# Reading an antibody interface on a VapC toxin

The target was a VapC family toxin from a type II toxin-antitoxin system of a Ktedonobacteraceae bacterium. The binder was an antibody Fv, made of a heavy and a light variable domain.

Target sequence: MNNIVVVDTSVVVKWIVTVSDSDIARALLAEWTNKNVRMLAPTLLVYEAVNSLYKYIRAGQMPLEDAELGLRKVIFPLVTLDNSKEPSFSLRTIALASQFHLPATYDAHYLALAEREGCELWTADT

Starting Fv: VH: EVQLVQSGAEVKKPGSSVKVSCKASGYTITEDEMHWVRQAPGQSLEWIGYIYSEEGSTDYNQKFKNRATLTVDNPTNTAYMELSSLRSEDTAFYYCVNDDFLKYYWGQGTLVTVSS VL: DIQLTQSPSTLSASVGDRVTITCRASESARQSIPTLLTWFQQKPGKAPKLLMYALGIFLSGVPSRFSGSGSGTEFTLTISSLQPDDFATYYCQQERGYRYSFGQGTKVEVK

A model of the two together, with the target as the first chain:
Amino acid sequence: MNNIVVVDTSVVVKWIVTVSDSDIARALLAEWTNKNVRMLAPTLLVYEAVNSLYKYIRAGQMPLEDAELGLRKVIFPLVTLDNSKEPSFSLRTIALASQFHLPATYDAHYLALAEREGCELWTADT
Amino acid sequence: EVQLVQSGAEVKKPGSSVKVSCKASGYTITEDEMHWVRQAPGQSLEWIGYIYSEEGSTDYNQKFKNRATLTVDNPTNTAYMELSSLRSEDTAFYYCVNDDFLKYYWGQGTLVTVSS
Amino acid sequence: DIQLTQSPSTLSASVGDRVTITCRASESARQSIPTLLTWFQQKPGKAPKLLMYALGIFLSGVPSRFSGSGSGTEFTLTISSLQPDDFATYYCQQERGYRYSFGQGTKVEVK
């Protein structure tokens, strides 16, 4: 196994909330942590995760305190945020979004990061 | 390396108060939460409460809310637990616990004996 | 607050036995962080010692004979082949909204 994986918001939110596939996502987290696999994501993850948890709070499915606990004790400690400022990374993100005809660049940020690191991207979405 | 060193054993009379100290080294006490837990001899663990951040935000087990006071002293990096109106059932080992992700650090424990 | 109920309260076993300890949480469906269940080992006269972090993460240096599993409101700690050093009391603990809840303990003692 490589020592790095890229994770996206759909995976990390399932560590915190109990929905379909949460058991699978949590089993992967335990495996990666116990094997010292570094979980990497673009800084975009911060904004997407906060927004995703807020949707659960608005729906009355999660107390604010539990969202805060999940961010502080699970997501932020376990995920390494890539803070690359290189223009070539942004240009590659655009190129990937164009190549795959994506409606926006959000998913392409994760793809570009996985490509740069030569590692797998783990997502619970398509 | 985090270490939590607590004050020595105390013998108290019913109705009095006790203040247990917990001096931390290896981290800054106000940057994370500090919990207090007690254990009567031969009994299970019982959560008293926590103190968090520089503002000293606290929350307590309802059982102790009117008798326990948790504080921190930033200059000495020391946490305190004060328990008032002591009763014989308050005889226990009192522990400070630092709850940092993937790491739990326990003080060595302070025996408080309340003679009836 | 979450109530944690351990079973059994006392377990008599011999070296080499497989030992299983169960912790049941009172909170049910729709709670967001049931996976912050932690296991501690405690020997007489000593502070509790961390065995397993939330989400099934074991502390480095914990022997491989220890394993944890669980989902929803039921969690187990298993010792596959009990060793002399494993005779102790085991506690589960859960954190919800920064508040701790402890199980009543399971004492594993020599048969």
């Amino acid at each position: 196994m490589n020592n790095i994986v890229v994770v996206d918001t759909s995976v990390v939110v399932k560590w915190i909330v109990t929905v379909s596939d949460s058991d699978i996502a949590r089993a992967l987290l335990a495996e990666w942590t116990n094997k010292n696999v570094r979980m990497l994501a673009p800084t975009l993850l911060v904004y997407e995760a906060v927004n995703s948890l807020y949707k659960y709070i608005r729906a009355g499915q999660m107390p604010l305190e539990d969202a805060e606990l999940g961010l502080r004790k699970v997501i932020f400690p376990l995920v390494t945020l890539d803070n690359s400022k290189e223009p070539s990374f942004s240009l590659r993100t655009i190129a990937l979004a164009s190549q795959f005809h994506l409606p926006a660049t959000y998913d392409a940020h994760y793809l570009a990061l996985a490509e740069r690191e030569g590692c797998e991207l783990w997502t619970a979405d398509t | 390396e985090v270490q939590l060193v607590q004050s020595g054993a105390e013998v108290k009379k019913p109705g009095s108060s006790v203040k247990v100290s917990c001096k931390a080294s290896g981290y800054t006490i106000t940057e994370d939460e500090m919990h207090w837990v007690r254990q009567a001899p031969g009994q299970s663990l019982e959560w008293i409460g926590y103190i968090y951040s520089e503002e000293g935000s606290t929350d307590y087990n309802q059982k102790f809310k009117n008798r326990a006071t948790l504080t921190v002293d930033n200059p000495t990096n020391t946490a305190y637990m004060e328990l008032s109106s002591l009763r014989s059932e308050d005889t226990a080992f009192y522990y400070c616990v630092n709850d940092d992700f993937l790491k739990y650090y326990w003080g060595q424990g302070t025996l408080v004996t309340v003679s009836s | 607050d979450i109530q944690l109920t351990q079973s059994p309260s006392t377990l008599s076993a011999s070296v080499g036995d497989r030992v299983t300890i169960t912790c049941r949480a009172s909170e049910s469906a729709r709670q967001s962080i049931p996976t912050l269940l932690t296991w501690f080992q405690q020997k007489p006269g000593k502070a509790p010692k961390l065995l397993m972090y939330a989400l099934g993460i074991f502390l480095s240096g914990v022997p491989s004979r220890f394993s944890g599993s669980g989902s929803g409101t039921e969690f187990t700690l298993t010792i596959s082949s009990l060793q002399p050093d494993d005779f102790a009391t085991y506690y589960c603990q859960q954190e919800r909204g920064y508040r701790y809840s402890f199980g009543q303990g399971t004492k594993v003692e020599v048969k």

The site was mostly helical, spanning Trp15 to Asn34 and Gln61 to Leu78, with loops around Thr18 and Met62. Numbering runs sequentially along each chain, without an antibody scheme. Antibody residues are always marked heavy or light, and unmarked residues belong to the target.

All structures and outcomes here were computed, not measured. Each mutant was built on and compared with the best design so far, called the reference.

## The light loops and heavy CDR3

The first mutant combined heavy D99S with light S32R, E95D and G97R. Heavy Asp99 had formed a salt bridge with Lys73. Light Ser32 had skimmed the Ile16 and Met62 region, light Glu95 had rested on Leu69, and the light Gly97 backbone had hydrogen-bonded to Asp66. Under these replacements, predicted affinity went down. The complex could not be placed reliably, so its contacts offered no explanation.

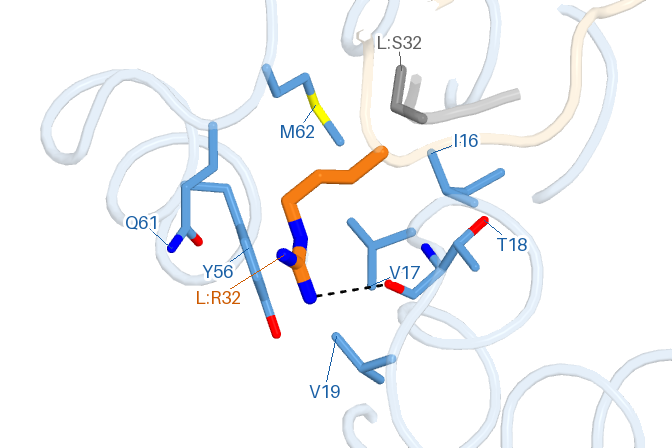
Light S32R near target Ile16, Thr18 and Met62, with the old side chain gray, the new one orange and target residues blue. Dashes in these pictures mark polar contacts in a single prediction; only those that persist from model to model count as bonds in the text.

Next came light S32L and L36M, at the loosely engaged light Ser32 and at light Leu36, which lay against Leu69. When they were introduced, modelled binding held steady. Light Leu32 still only grazed the surface, light Met36 brushed Lys73, and light Leu55 lost Val74. Neither new side chain seemed to find a snug seat, and the reference stayed.

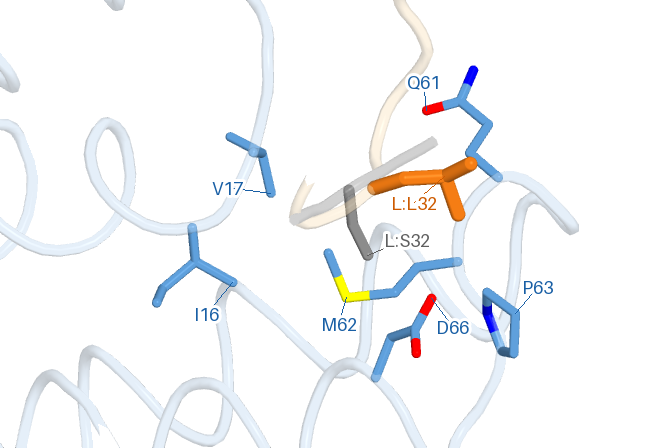
Light S32L near target Ile16, Val17, Gln61 and Met62.

Heavy D100P and F101A replaced an aspartate with no lasting contact and a phenylalanine lying across Lys73, Pro77 and Leu78. In silico, the pair raised affinity and became the reference. Heavy Ala101 kept Pro77, while heavy Pro100 just reached Lys73. That lysine gained a salt bridge from heavy Asp32 and packing from heavy Leu102. A stiffer, less bulky loop may have let these neighbors settle closer, though the two replacements could not be credited separately.

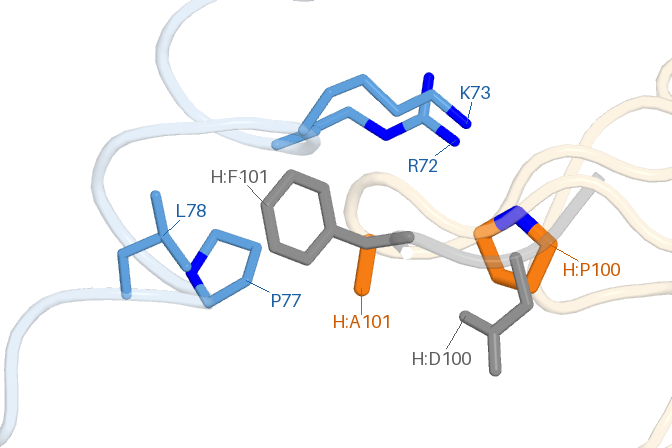
Heavy F101A and D100P beside target Lys73, Pro77 and Leu78.

Light A29S, R30Y, S32G and P34F reworked CDR1. Light Ala29 and Arg30 had held no regular contact, light Ser32 had grazed the loops, and light Pro34 had touched Ile16. The computed call was that binding was up, and all four were carried forward. Light Phe34 now spread across Ile16, Met62, Asp66, Leu69 and Gly70, while the other three made little or no contact. An aromatic ring covering this largely nonpolar patch was the likeliest explanation, although it was never tested alone.

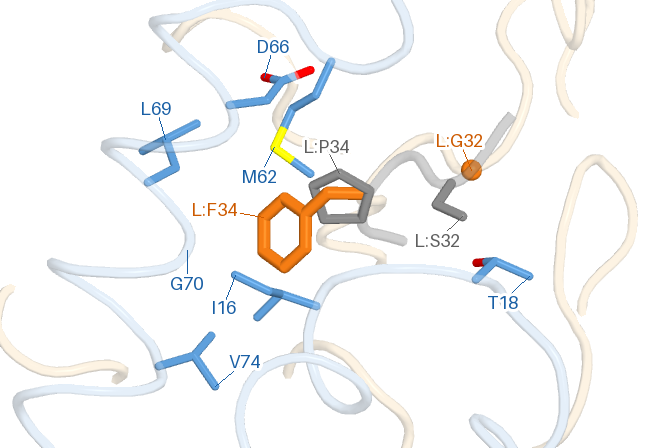
Light P34F and S32G with target Ile16, Met62, Asp66, Leu69 and Gly70.

Heavy A101I came with light F34Y, Y53R and R96G. Heavy Ala101 had sat on Pro77 and light Phe34 in its broad patch, while light Tyr53 had no persistent partner and light Arg96 brushed Asp66. On evaluation, the set hurt predicted binding. Light Tyr34 retained only Asp66 and Leu69, and heavy Ile101 made glancing contacts. New hydrogen bonds to Arg26 and Asn34 elsewhere apparently did not make up for the thinner packing. The tyrosine hydroxyl may have been awkward to bury.

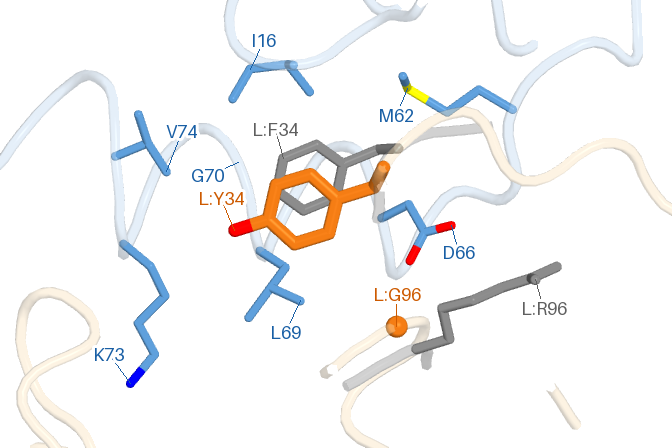
Light F34Y and R96G near target Ile16, Asp66, Leu69 and Gly70.

## Around Arg72 and Lys73

Heavy D32W, E33D and A101Y were joined by light Y98N. Both heavy acids had bridged Arg72 and Lys73, and heavy Ala101 had touched Pro77. Light Tyr98 had lain against Glu65 and Leu69 while hydrogen-bonding to Glu68 and Arg72. Under this combination, predicted affinity fell sharply. Heavy Asp33 kept both bridges, but heavy Trp32 joined heavy Tyr101 on Pro77, and light Asn98 held only a hydrogen bond to Lys73. Losing an acid and the tyrosine's network together probably cost the most.

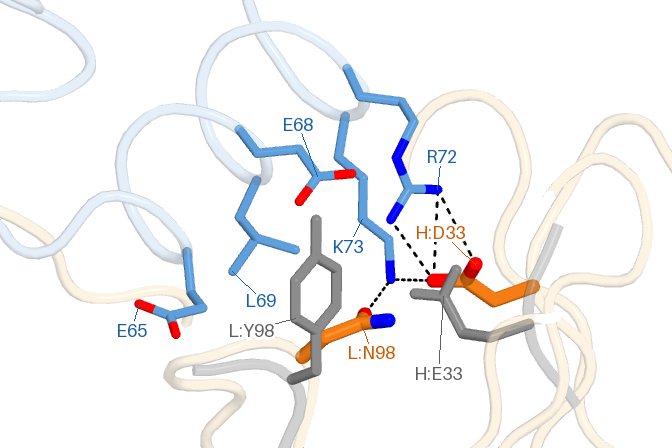
Light Y98N and heavy E33D with target Glu68, Leu69, Arg72 and Lys73.

Heavy E33D and A101Y appeared again, now with light G32F and F34M. The old residues had held, respectively, the two basic side chains, Pro77, the edge of Gln61 and the Ile16 patch. With these in the reference, modelled binding declined. Light Phe32 made extensive new contacts, including Val17, Tyr56 and Gln61. However, light Met34 lacked Met62 and Leu69, heavy Asp33 bridged only Arg72, and light Gly97 lost its bond to Asp66. Gains at the rim seemingly could not offset losses at the center.

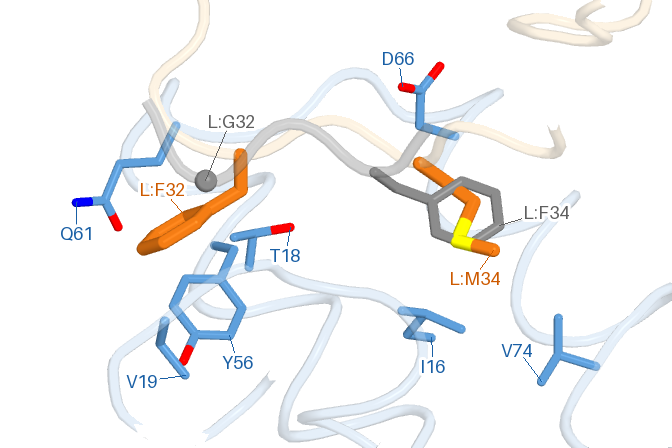
Light F34M and G32F with target Ile16, Thr18, Tyr56, Gln61 and Asp66.

Heavy D32Y alone replaced an aspartate paired with Arg72 and Lys73. In silico, it lowered affinity. The tyrosine merely grazed Arg72, and heavy Asp99 lost its backbone bond to Lys73, although light Glu95 gained a bridge there. Together with the earlier tryptophan, this suggested that a ring was a poor substitute for negative charge at this position.

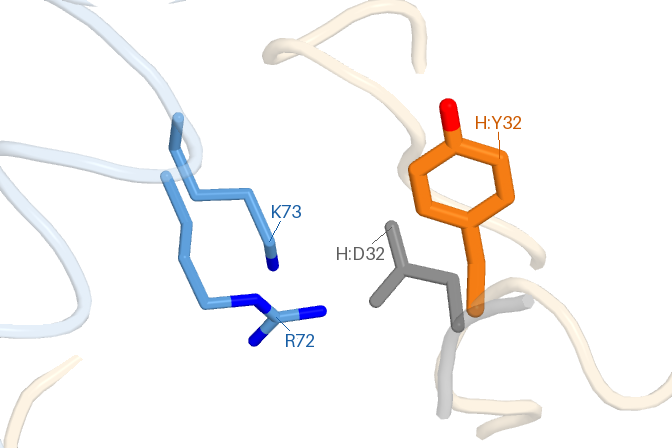
Heavy D32Y beside target Arg72 and Lys73.

Light G32I, L36R, R96Y and Y98F followed. The first three positions had made faint contact with Gln61, Val74 and Asp66, respectively, while light Tyr98 bonded to Glu68 and Arg72. The prediction this time was that binding was far down. Light Phe98 still packed against the helix but had no hydroxyl for those bonds. Light Arg36 placed a positive charge beside Lys73, and light Phe34 lost Asp66 and Gly70. Repulsion and missing hydrogen bonds plausibly both contributed.

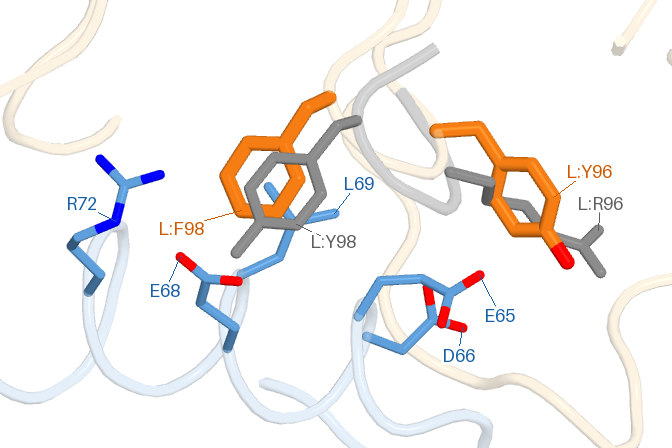
Light Y98F and R96Y with target Asp66, Glu68, Leu69 and Arg72.

Light E95L changed a glutamate that rested on Leu69. Evaluated alone, it helped predicted binding and entered the reference. The leucine touched both Leu69 and Lys73, while light Tyr30 and Ile33 gained contacts around Gln61. A nonpolar side chain probably suited Leu69 and the lysine's hydrocarbon stem without the cost of partly burying a charge.

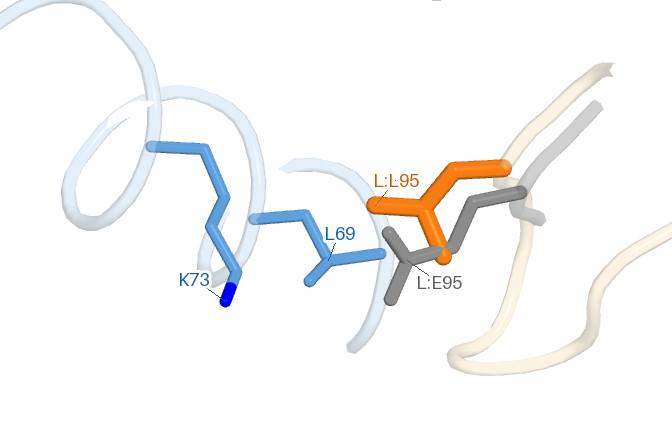
Light E95L against target Leu69 and Lys73.

Heavy D99E lengthened an acid that held Lys73 through a salt bridge and a backbone hydrogen bond. Under this replacement, computed affinity dropped. The glutamate kept both interactions and added packing, so the local contacts did not explain the result. Farther away, light Ile33 lost Val17 and Thr18 and light Phe34 lost Met62, perhaps because the extra length shifted the whole Fv.

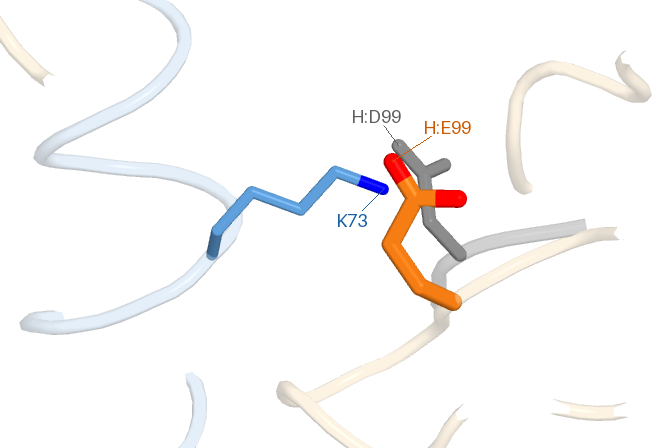
Heavy D99E beside target Lys73.

Heavy D99W altered the same Lys73 partner, alongside light F58T at a residue that only brushed Asn34. When both were introduced, modelled binding weakened. Light Thr58 hydrogen-bonded to Asn34, but heavy Trp99 could not form the salt bridge, and heavy Leu102 also lost Lys73. Given the serine and glutamate mutants, both the charge and the length of aspartate seemed to matter.

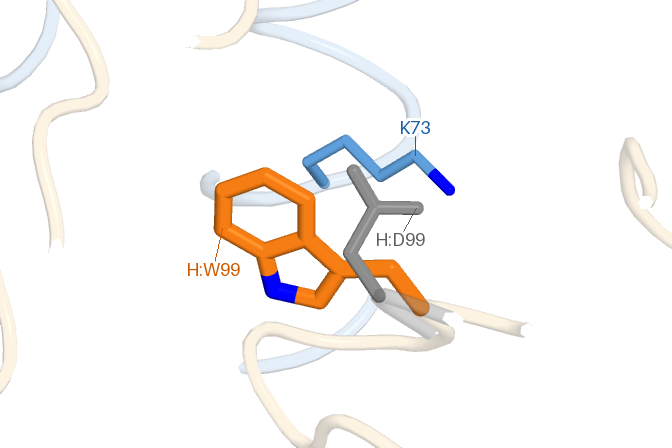
Heavy D99W beside target Lys73.

## Light CDR1, CDR2 and their neighbors

Light Q31E put a charge on a residue with no consistent target contact. In silico, affinity was essentially unaltered, and the reference was kept. The glutamate found no partner either, as would suit a position facing solvent, though light Ile33 lost Tyr56.

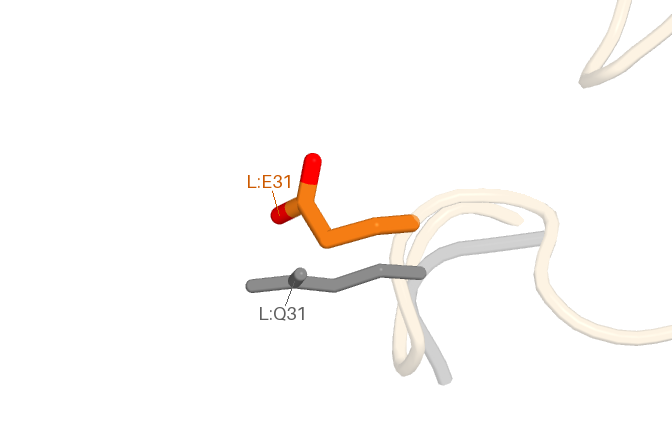
Light Q31E, with no target residue close enough to be drawn.

Light G56A added a methyl group where glycine had skimmed Ala30. The computed verdict was that binding was flat, so it was not retained. Alanine made the same faint contact and light Leu55 lost Trp15. There seemed to be room for the methyl but little to gain from it.

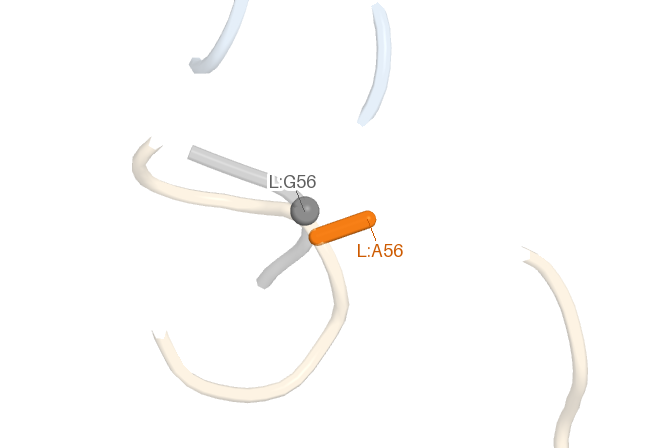
Light G56A, with no target residue near enough to show.

Heavy D99E and P100W were combined with light F58S and R96H. Heavy Asp99 had held Lys73, with heavy Pro100 just touching it. Light Phe58 had brushed Asn34, and light Arg96 by now bridged Asp66. On evaluation, the set badly hurt predicted binding. Heavy Glu99 kept its bridge, but heavy Trp100 landed on Pro77, while heavy Ala101 and Leu102 lost their packing. Light Ser58 bonded to Asn34, and light His96 offered Asp66 only a hydrogen bond. Crowding in heavy CDR3 may have compounded the glutamate's known penalty.

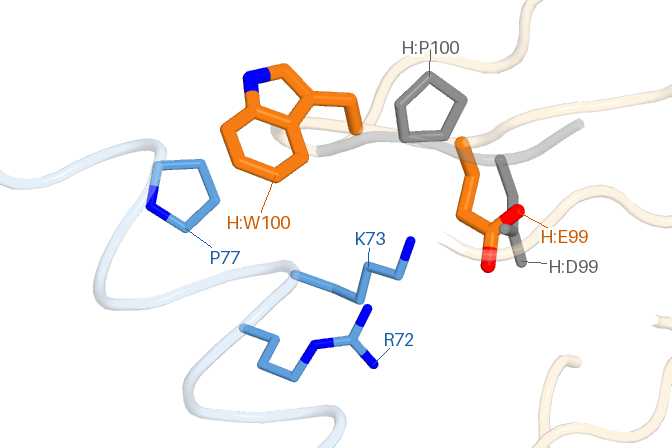
Heavy D99E and P100W with target Arg72, Lys73 and Pro77.

Another mutant carried light G32S, F34I, T35W and Y98D. The light Gly32 backbone had bonded to Thr18, light Phe34 had covered its patch, light Thr35 had grazed Ile16, and light Tyr98 had bonded to Glu68 and Arg72. Under these replacements, predicted affinity went down steeply. Light Ile34 reached only Ile16 and Asp66, and light Trp35 found no stable partner. Light Asp98 bridged Arg72 but sat near the like-charged Glu68. Reduced packing and repulsion were the probable causes.

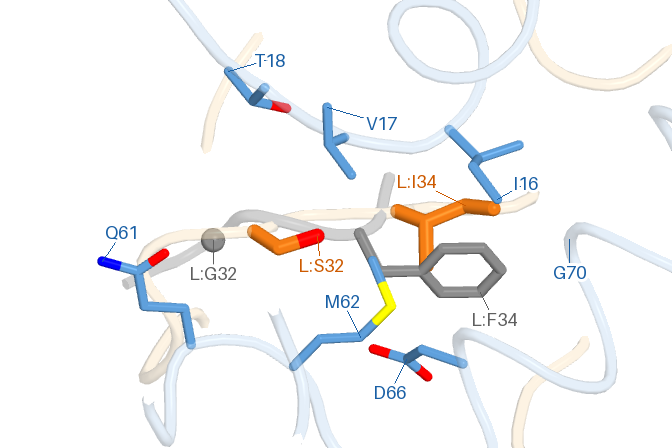
Light F34I and G32S with target Ile16, Val17, Gln61 and Asp66.

Light I33T, L55E, F58R and L95E came together. Light Ile33 had touched Val17, Tyr56 and Gln61 and bonded to Thr18, while light Leu55 had lain against Trp15, Arg26 and Val74. Light Phe58 had brushed Asn34, and light Leu95 had covered Leu69 and Lys73. With these introduced, modelled binding improved, giving a new reference. Light Glu55 bridged Arg26, light Arg58 packed against Asn34 and bonded to it through the backbone, and light Thr33 kept a bond to Thr18. Light Phe34 added Val74 and a backbone bond to Asp66. Better polar pairing may have outweighed the return to light Glu95, which touched only Leu69, but no replacement was isolated.

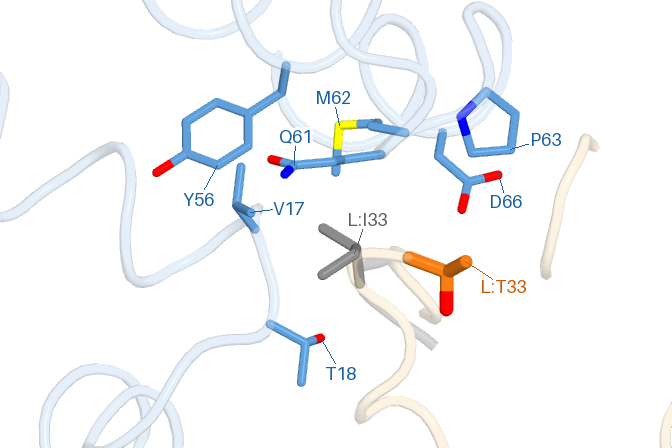
Light I33T near target Val17, Thr18, Tyr56 and Gln61.

## What this surface asks of a binder

That last mutant was the best overall, with a confidently modelled interface and predicted binding far better than the start. It retained heavy D100P and F101A, plus light A29S, R30Y, S32G, I33T, P34F, L55E and F58R.

Final Fv: VH: EVQLVQSGAEVKKPGSSVKVSCKASGYTITEDEMHWVRQAPGQSLEWIGYIYSEEGSTDYNQKFKNRATLTVDNPTNTAYMELSSLRSEDTAFYYCVNDPALKYYWGQGTLVTVSS VL: DIQLTQSPSTLSASVGDRVTITCRASESSYQGTFTLLTWFQQKPGKAPKLLMYAEGIRLSGVPSRFSGSGSGTEFTLTISSLQPDDFATYYCQQERGYRYSFGQGTKVEVK

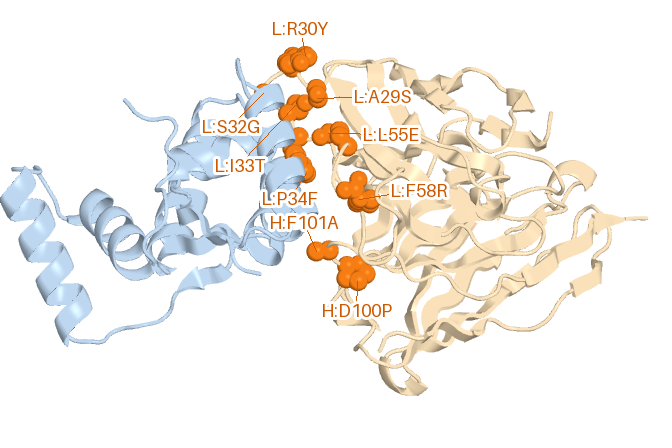
The final complex, with the target pale blue, the binder pale orange and side chains that differ from the start as orange spheres.

The predictions favored acids facing Arg72 and Lys73: heavy Asp32, Glu33 and Asp99, with single replacements supporting both aspartates. They also favored light Phe34 over the Ile16, Leu69 and Gly70 patch, light Tyr98 with its hydroxyl toward Glu68 and Arg72, and compact heavy Pro100 and Ala101 near Pro77. Light Glu55 opposite Arg26, Arg58 at Asn34 and Arg96 opposite Asp66 completed the polar contacts. All of these preferences rested on grouped changes. Leucine at light 95 helped on its own but was untested in the final background.

The predictions argued against bulk in heavy CDR3, aromatic rings in place of the heavy aspartates, positive charge beside Lys73 and negative charge beside Glu68. Above all, they favored keeping the central salt bridges and aromatic packing intact over collecting extra contacts at the rim.